# An antibody Fv against a helix-turn-helix regulator

The binder covers a surface of helices and loops on a helix-turn-helix transcriptional regulator from Sphingomonadaceae. The site mixes hydrophobic patches with acidic side chains and a pair of arginines, and extends onto the C-terminal tail. All structures and outcomes here are computed predictions, untested by experiment.

Target sequence: MAGRARQLIARNVRALREARRMTQEDLAGEAEVDRSYISEIENAHFSVSADLVEKLADVFGVEIYEMFHPDTAENAKHASLG

Starting Fv: VH: QVQLQESGPGLVKPSETLSLTCTVSGGSMNFILFRWGWIRQPPGKGLEWIGSINHSGNANYNPSLKSRVTISVDTSKNQFSLKMNSMTAADTAVYYCAREVNLRYRLRGRRTILVVQYWGQGTLVTVSS VL: QSALTQPPSVSGAPGQRVAISCTGSSANIGAGNDVHWYQQLPRTAPKLLIYGNSQRPSGVPDRFSGSQSGTSASLVITGLQPEDEADYFCQSLDSSGTNIVFGTGTKVTVL

Numbering is sequential along each chain.

## Heavy-chain CDR-H1 and CDR-H3

Round 1 combines heavy-chain Leu33→Gln and Leu103→Val with light-chain Ser58→Gln. Leu33 rests on target Val62, Leu103 meets target Arg20 and Leu81, and Ser58 grazes the tail. Binding-wise, the variant is predicted to be unchanged, so the starting design remains the current lead. Gln33 makes only glancing contacts and Val103 loses Leu81. A new salt bridge from heavy-chain Arg106 to target Glu30 may compensate.

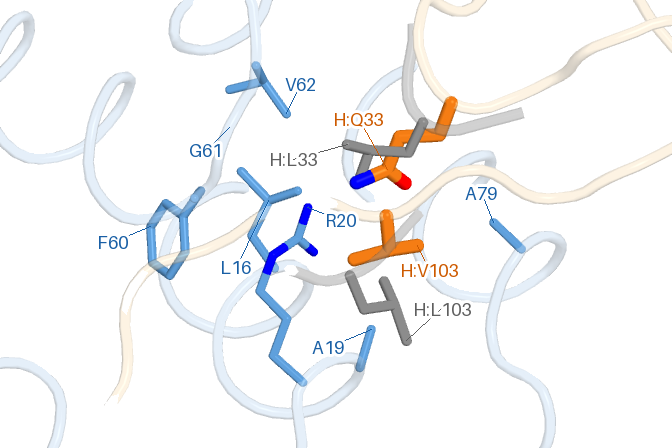
Heavy-chain Leu33→Gln and Leu103→Val, old side chains gray and new orange, with target residues including Arg20 and Val62 in blue. The close-ups each come from a single predicted structure, whose polar contacts are dashed; a bond that most other predictions lack is treated as absent in the text.

Round 2 tries heavy-chain Ile32→Lys, where isoleucine lies against target Val62 and Glu66. Predicted affinity for the target: improved, making this the current lead. Lys32 keeps the Val62 contact, forms a salt bridge with target Glu63 and hydrogen-bonds to Glu66 through its backbone. Lysine probably suits this spot because its hydrocarbon stem covers the valine while its charged tip reaches the acid.

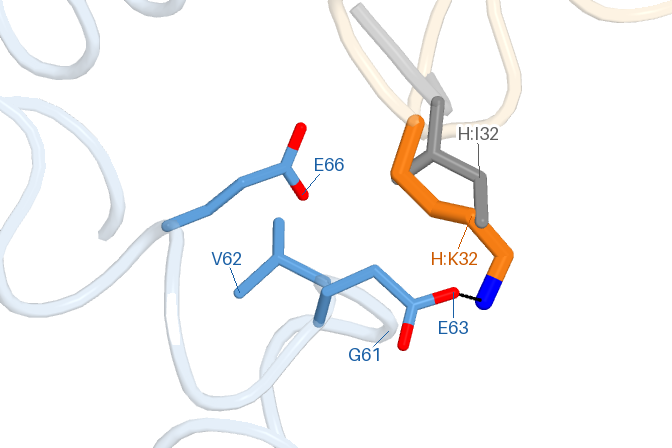
Heavy-chain Ile32→Lys beside target Val62, Glu63 and Glu66.

Round 3 makes heavy-chain Arg104→Pro, replacing a residue that hydrogen-bonds to the backbone of target Asp58. With proline, the modelled complex seems just as tightly bound, and the mutation is set aside. The Pro104 backbone bonds to target Arg20, possibly an even trade.

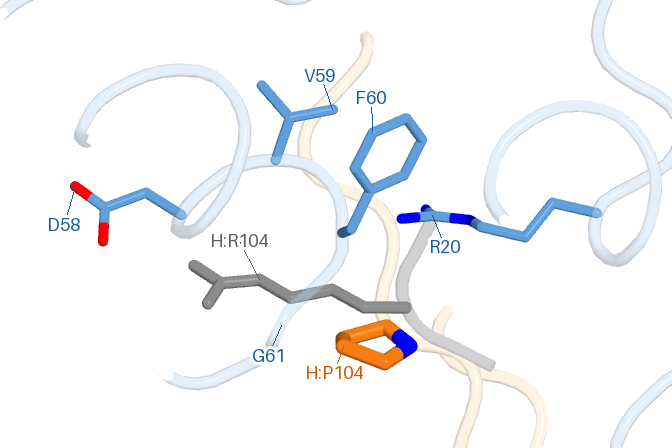
Heavy-chain Arg104→Pro near target Arg20 and Asp58.

Round 4 introduces heavy-chain Phe31→Arg, Lys32→Asn and Leu33→Gln. Phe31 nestles among target Val62, Glu66, Asn75 and Ala76; the other two also touch Val62, and Lys32 pairs with Glu63. In silico, affinity declines sharply relative to the current lead. The variant cannot be placed reliably, so its contacts are unknown. Removing hydrophobic packing and a salt bridge together plausibly leaves CDR-H1 without an anchor.

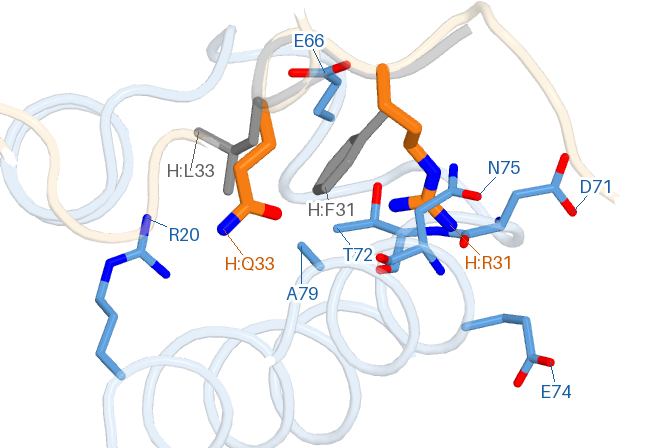
Heavy-chain Phe31→Arg and Leu33→Gln, overlaid on the earlier pose, near target Arg20, Glu66 and Asn75.

## CDR-H2 and the light-chain framework

Round 5 tests heavy-chain His55→Tyr in CDR-H2, where histidine only brushes target Tyr65. Binding is predicted to be unchanged, and the current lead stands. Tyr55 hydrogen-bonds to Tyr65, while light-chain Arg56 loses its backbone bond to target Arg21. The new bond may gain little because it replaces bonds to water.

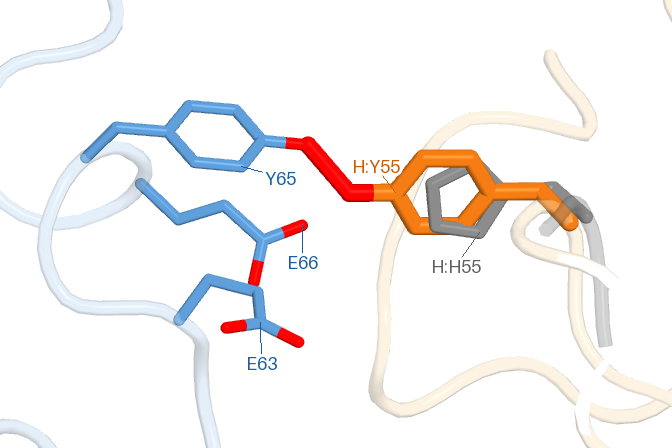
Heavy-chain His55→Tyr with target Glu63, Tyr65 and Glu66.

Round 6 logs light-chain Tyr51→Asn. This framework tyrosine leans on target Leu81 and hydrogen-bonds to target Arg21 and the Gly82 backbone. Computed affinity: worsened. Asn51 retains Leu81 but makes neither bond, probably being too short to span the gap between Arg21 and the tail.

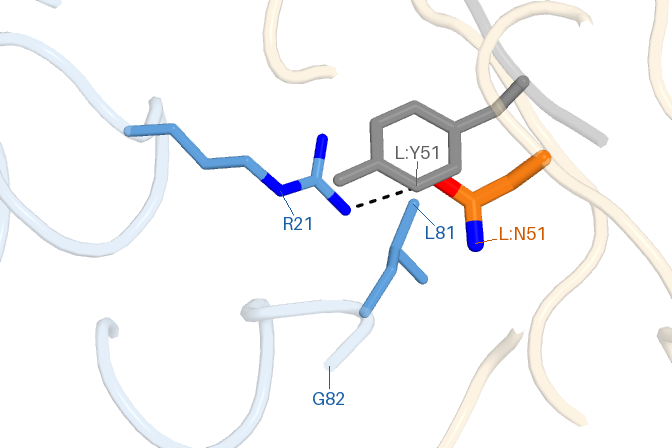
Light-chain Tyr51→Asn with target Arg21, Leu81 and Gly82.

## Heavy-chain loops at the acidic patches

Round 7 combines heavy-chain Asn30→Gly, Lys32→Val and Leu107→Arg. Asn30 skims target Glu66 and Asn75, Lys32 pairs with target Glu63, and Leu107 lies against target Glu30. With these mutations, the modelled complex seems far more loosely bound. Val32 touches target Val62 and Glu66 but cannot form the salt bridge, Gly30 has no stable contact, and Arg107 hardly reaches Glu30 despite its opposite charge. The lost bridge likely contributes, though it is not isolated.

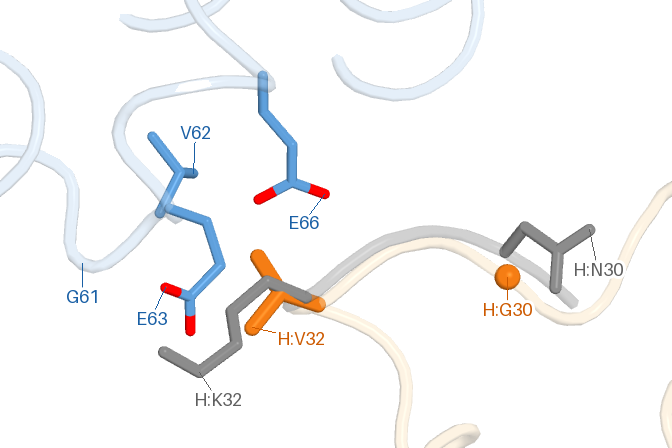
Heavy-chain Lys32→Val and Asn30→Gly near target Val62, Glu63 and Glu66.

Round 8 joins heavy-chain Asn30→Thr and Lys32→Ile to light-chain Pro57→Leu. Asn30 and Pro57 sit at the fringe, near target Asn75 and Leu81 respectively, while Lys32 holds target Glu63. In silico, affinity falls far below that of the current lead. Thr30 and Leu57 stay peripheral. Ile32 keeps the packing on target Val62 and the backbone bond to Glu66, again suggesting that the missing charge matters.

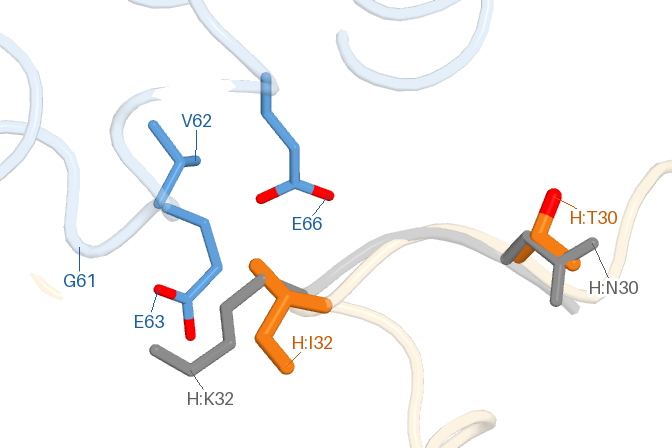
Heavy-chain Lys32→Ile and Asn30→Thr near target Val62, Glu63 and Glu66.

Round 9 makes heavy-chain His55→Tyr, Ser56→Leu and Leu107→Gly. His55 grazes target Tyr65, Ser56 has no consistent partner, and Leu107 contacts target Glu30. Binding-wise, the variant is predicted to be improved, and it becomes the current lead. Tyr55 hydrogen-bonds to target Tyr65 and Glu66, Leu56 settles against target Glu63, and Gly107 preserves a backbone bond to Glu30. Since Tyr55 alone is neutral, the gain may come from leucine packing, glycine flexibility or the combination.

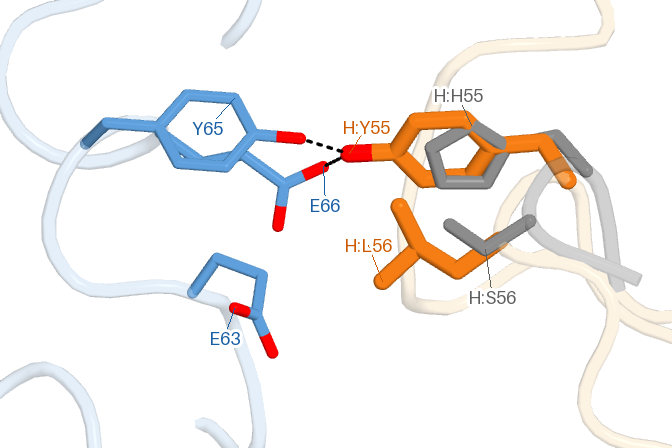
Heavy-chain His55→Tyr and Ser56→Leu with target Glu63, Tyr65 and Glu66.

## The CDR-H3 tip

Round 10 logs heavy-chain Arg106→Tyr, where arginine only skirts target Glu30, Asp58 and Val59. Expected affinity: maintained, and the mutation is not kept. Tyr106 merely brushes Glu30, so neither side chain appears to contribute much in this version of the loop.

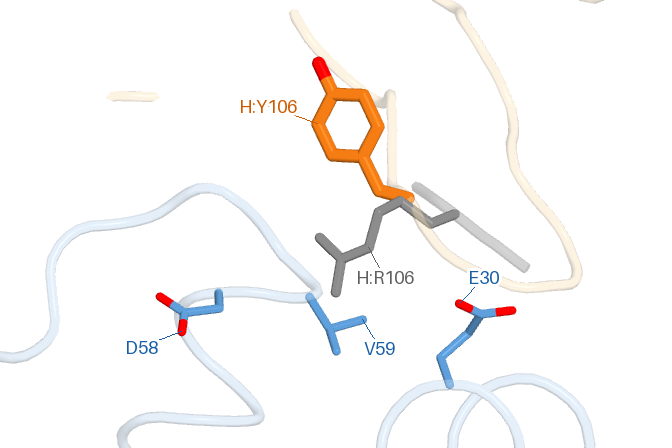
Heavy-chain Arg106→Tyr near target Glu30, Asp58 and Val59.

Round 11 combines heavy-chain Arg104→Pro, Tyr105→Phe and Arg106→Tyr. Here the Arg104 backbone bonds to target Arg20, Tyr105 touches target Arg20, Met22 and Glu30, and Arg106 is scarcely engaged. With all three, the modelled complex seems more tightly bound, and they enter the current lead.

Pro104 keeps the backbone bond, and Phe105 lies on target Glu30 and Val59. Tyr106 now rests along target Arg20 and Arg21, hydrogen-bonding to the latter, and heavy-chain Gly107 pairs backbone to backbone with Arg20. Pro104 and Tyr106 are each neutral alone in earlier leads, so the loop may be resettling cooperatively, although Phe105 could account for much of the gain.

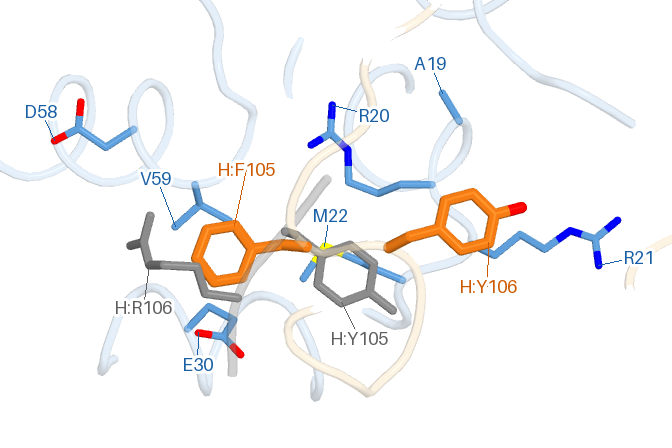
Heavy-chain Tyr105→Phe and Arg106→Tyr among target Arg20, Arg21, Glu30 and Val59.

Round 12 tries heavy-chain Pro104→Leu and Phe105→Pro with light-chain Ser58→Lys. Pro104 bonds to target Arg20, Phe105 covers target Glu30 and Val59, and Ser58 skims the tail. In silico, affinity declines relative to the current lead. Leu104 adds contact with target Gly61 and Lys58 stays marginal, but Pro105 offers only a backbone bond to Arg20, and heavy-chain Tyr106 leaves target Arg21. Losing the aromatic ring may misalign the tip.

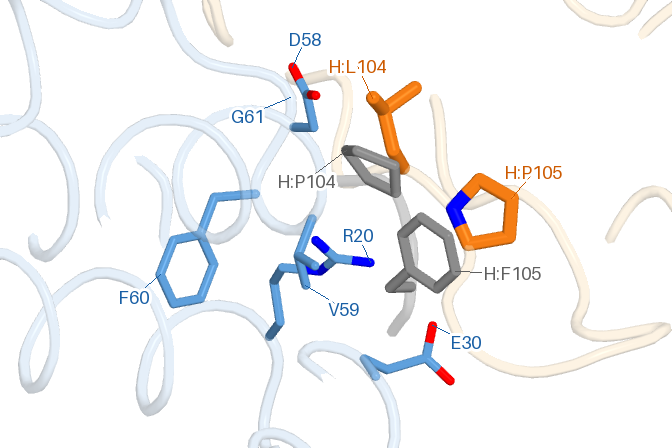
Heavy-chain Pro104→Leu and Phe105→Pro near target Arg20, Glu30, Val59 and Gly61.

Round 13 introduces heavy-chain Pro104→Met and Gly107→Trp with light-chain Tyr51→Glu. Both heavy-chain residues hold target Arg20 through their backbones, while Tyr51 links target Arg21 to the tail. Binding is predicted to be severely impaired. Trp107 reaches target Met22 and Asp26, and Glu51 forms a salt bridge with Arg21, yet both Arg20 bonds vanish and heavy-chain Phe105 leaves its patch. The new contacts apparently cannot replace the earlier fit.

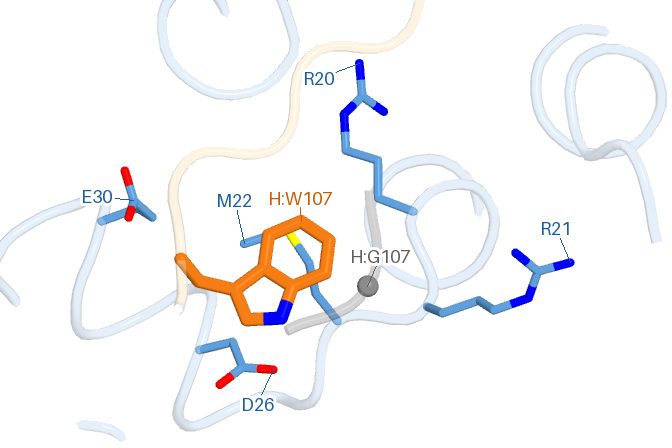
Heavy-chain Gly107→Trp, with the old binder overlaid on the new pose, near target Arg20, Met22 and Asp26.

## Aromatic side chains across the heavy-chain loops

Round 14 logs heavy-chain Phe31→Leu, Leu33→Phe and Phe105→Tyr. Phe31 sits among target Leu16, Val62, Asn75 and Ala76, Leu33 on target Gly61 and Val62, and Phe105 on target Glu30 and Val59. Predicted affinity: greatly worsened. Leu31 touches only target Glu66 and Asn75, Phe33 reaches Leu16, and Tyr105 keeps just Val59. A ring at 33 may be no substitute for one at 31, though the three effects cannot be separated.

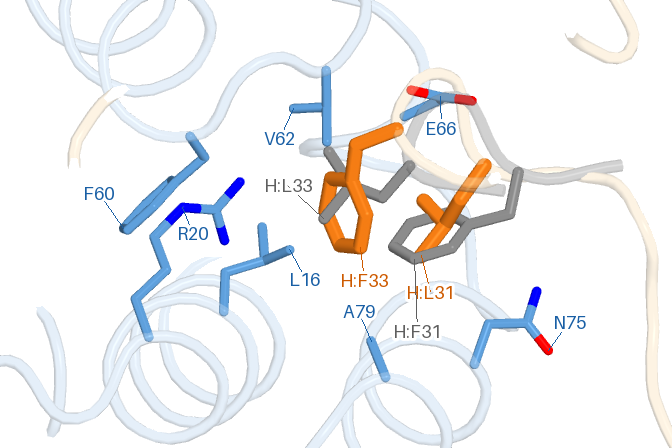
Heavy-chain Phe31→Leu and Leu33→Phe among target Leu16, Val62 and Asn75.

Round 15 tests heavy-chain Phe31→Trp alone, in that same pocket between target Leu16 and Ala76. With tryptophan, the modelled complex seems much more loosely bound. Trp31 keeps all of phenylalanine's partners and adds target Ala79, but heavy-chain Phe34, Leu103 and Arg110 lose packing against target His78, Leu81 and Glu30, respectively. The larger ring may displace the binder, although its own contacts do not explain so large a drop.

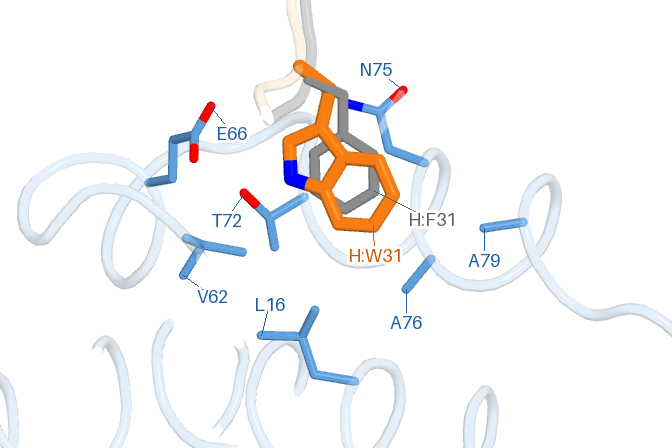
Heavy-chain Phe31→Trp among target Leu16, Val62, Ala76 and Ala79.

Round 16 combines heavy-chain Lys32→Ile, Leu56→Arg and Phe105→Leu. Lys32 and Leu56 both engage target Glu63, and Phe105 covers target Glu30 and Val59. In silico, affinity drops steeply from the current lead. Ile32 lacks the salt bridge and Arg56 supplies no replacement, while heavy-chain Phe31 slips off target Leu16 and Val62. Leu105 retains its patch, so much of the loss plausibly arises around Glu63.

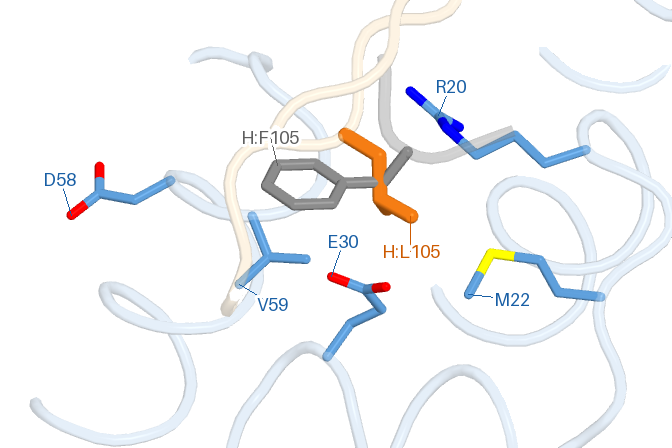
Heavy-chain Phe105→Leu near target Met22, Glu30 and Val59.

Round 17 isolates heavy-chain Phe105→Leu, removing the ring from target Glu30 and Val59. Binding-wise, the variant is predicted to be impaired. This time Leu105 only grazes target Arg20, and heavy-chain Tyr106 loses both Arg20 and Arg21. Phenylalanine probably helps position its neighbour as well as making its own contacts.

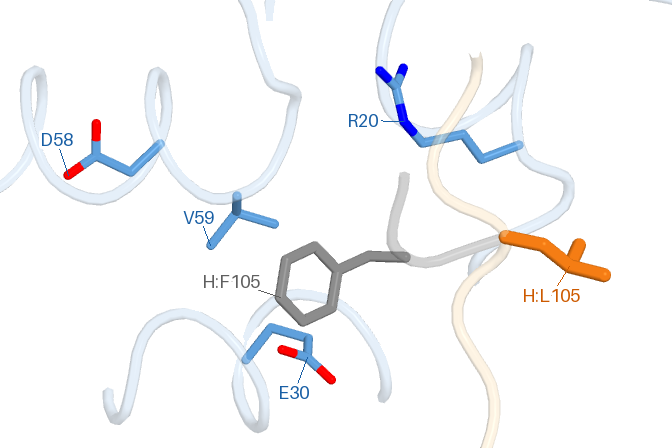
Heavy-chain Phe105→Leu near target Arg20, Glu30 and Val59.

Round 18 logs heavy-chain Tyr55→Met, where tyrosine hydrogen-bonds to target Tyr65 and Glu66. Computed affinity: maintained, and the current lead stays. Met55 makes only faint contacts, supporting the inference that those bonds add little.

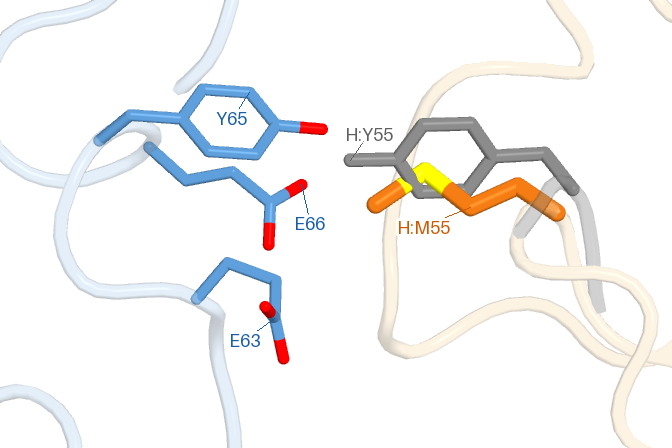
Heavy-chain Tyr55→Met with target Glu63, Tyr65 and Glu66.

## The whole interface

The best design is the round 11 lead, with a confidently modelled interface and far better predicted binding than the start. It carries heavy-chain Ile32→Lys, His55→Tyr, Ser56→Leu, Arg104→Pro, Tyr105→Phe, Arg106→Tyr and Leu107→Gly.

Final Fv: VH: QVQLQESGPGLVKPSETLSLTCTVSGGSMNFKLFRWGWIRQPPGKGLEWIGSINYLGNANYNPSLKSRVTISVDTSKNQFSLKMNSMTAADTAVYYCAREVNLPFYGRGRRTILVVQYWGQGTLVTVSS VL: QSALTQPPSVSGAPGQRVAISCTGSSANIGAGNDVHWYQQLPRTAPKLLIYGNSQRPSGVPDRFSGSQSGTSASLVITGLQPEDEADYFCQSLDSSGTNIVFGTGTKVTVL

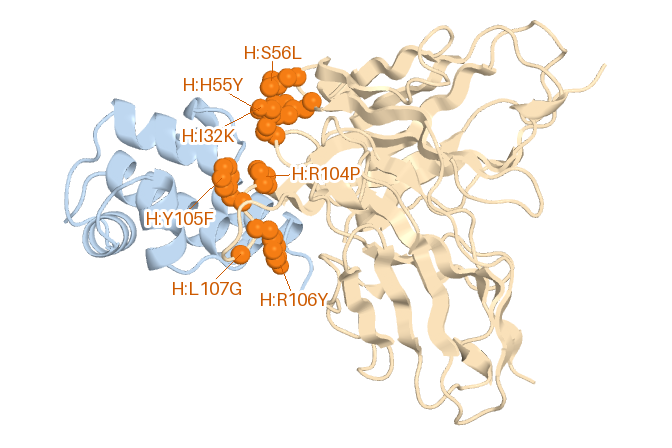
The final complex, target pale blue and binder pale orange, with side chains that differ from the start as orange spheres.

In CDR-H1, the predictions favor heavy-chain Phe31 in the pocket by target Leu16 and Val62, next to a long, positive Lys32 that reaches target Glu63. Heavy-chain Leu56 adds nonpolar contact with that acid, while position 55 tolerates histidine, tyrosine or methionine.

In CDR-H3, they favor heavy-chain Pro104, Phe105, Tyr106 and Gly107 as a unit, giving backbone bonds to target Arg20, one ring on target Glu30 and Val59, and another along target Arg20 and Arg21. Light-chain position 51 is best served by tyrosine, which spans target Arg21 and the tail.

The predictions argue against enlarging heavy-chain Phe31, replacing heavy-chain Phe105 with an aliphatic residue or shortening light-chain Tyr51. Combinations that remove the charge at heavy-chain 32, make CDR-H1 broadly polar or put tryptophan at heavy-chain 107 also fare poorly. On this surface, an extra contact seems worth little if it unseats the ones around it.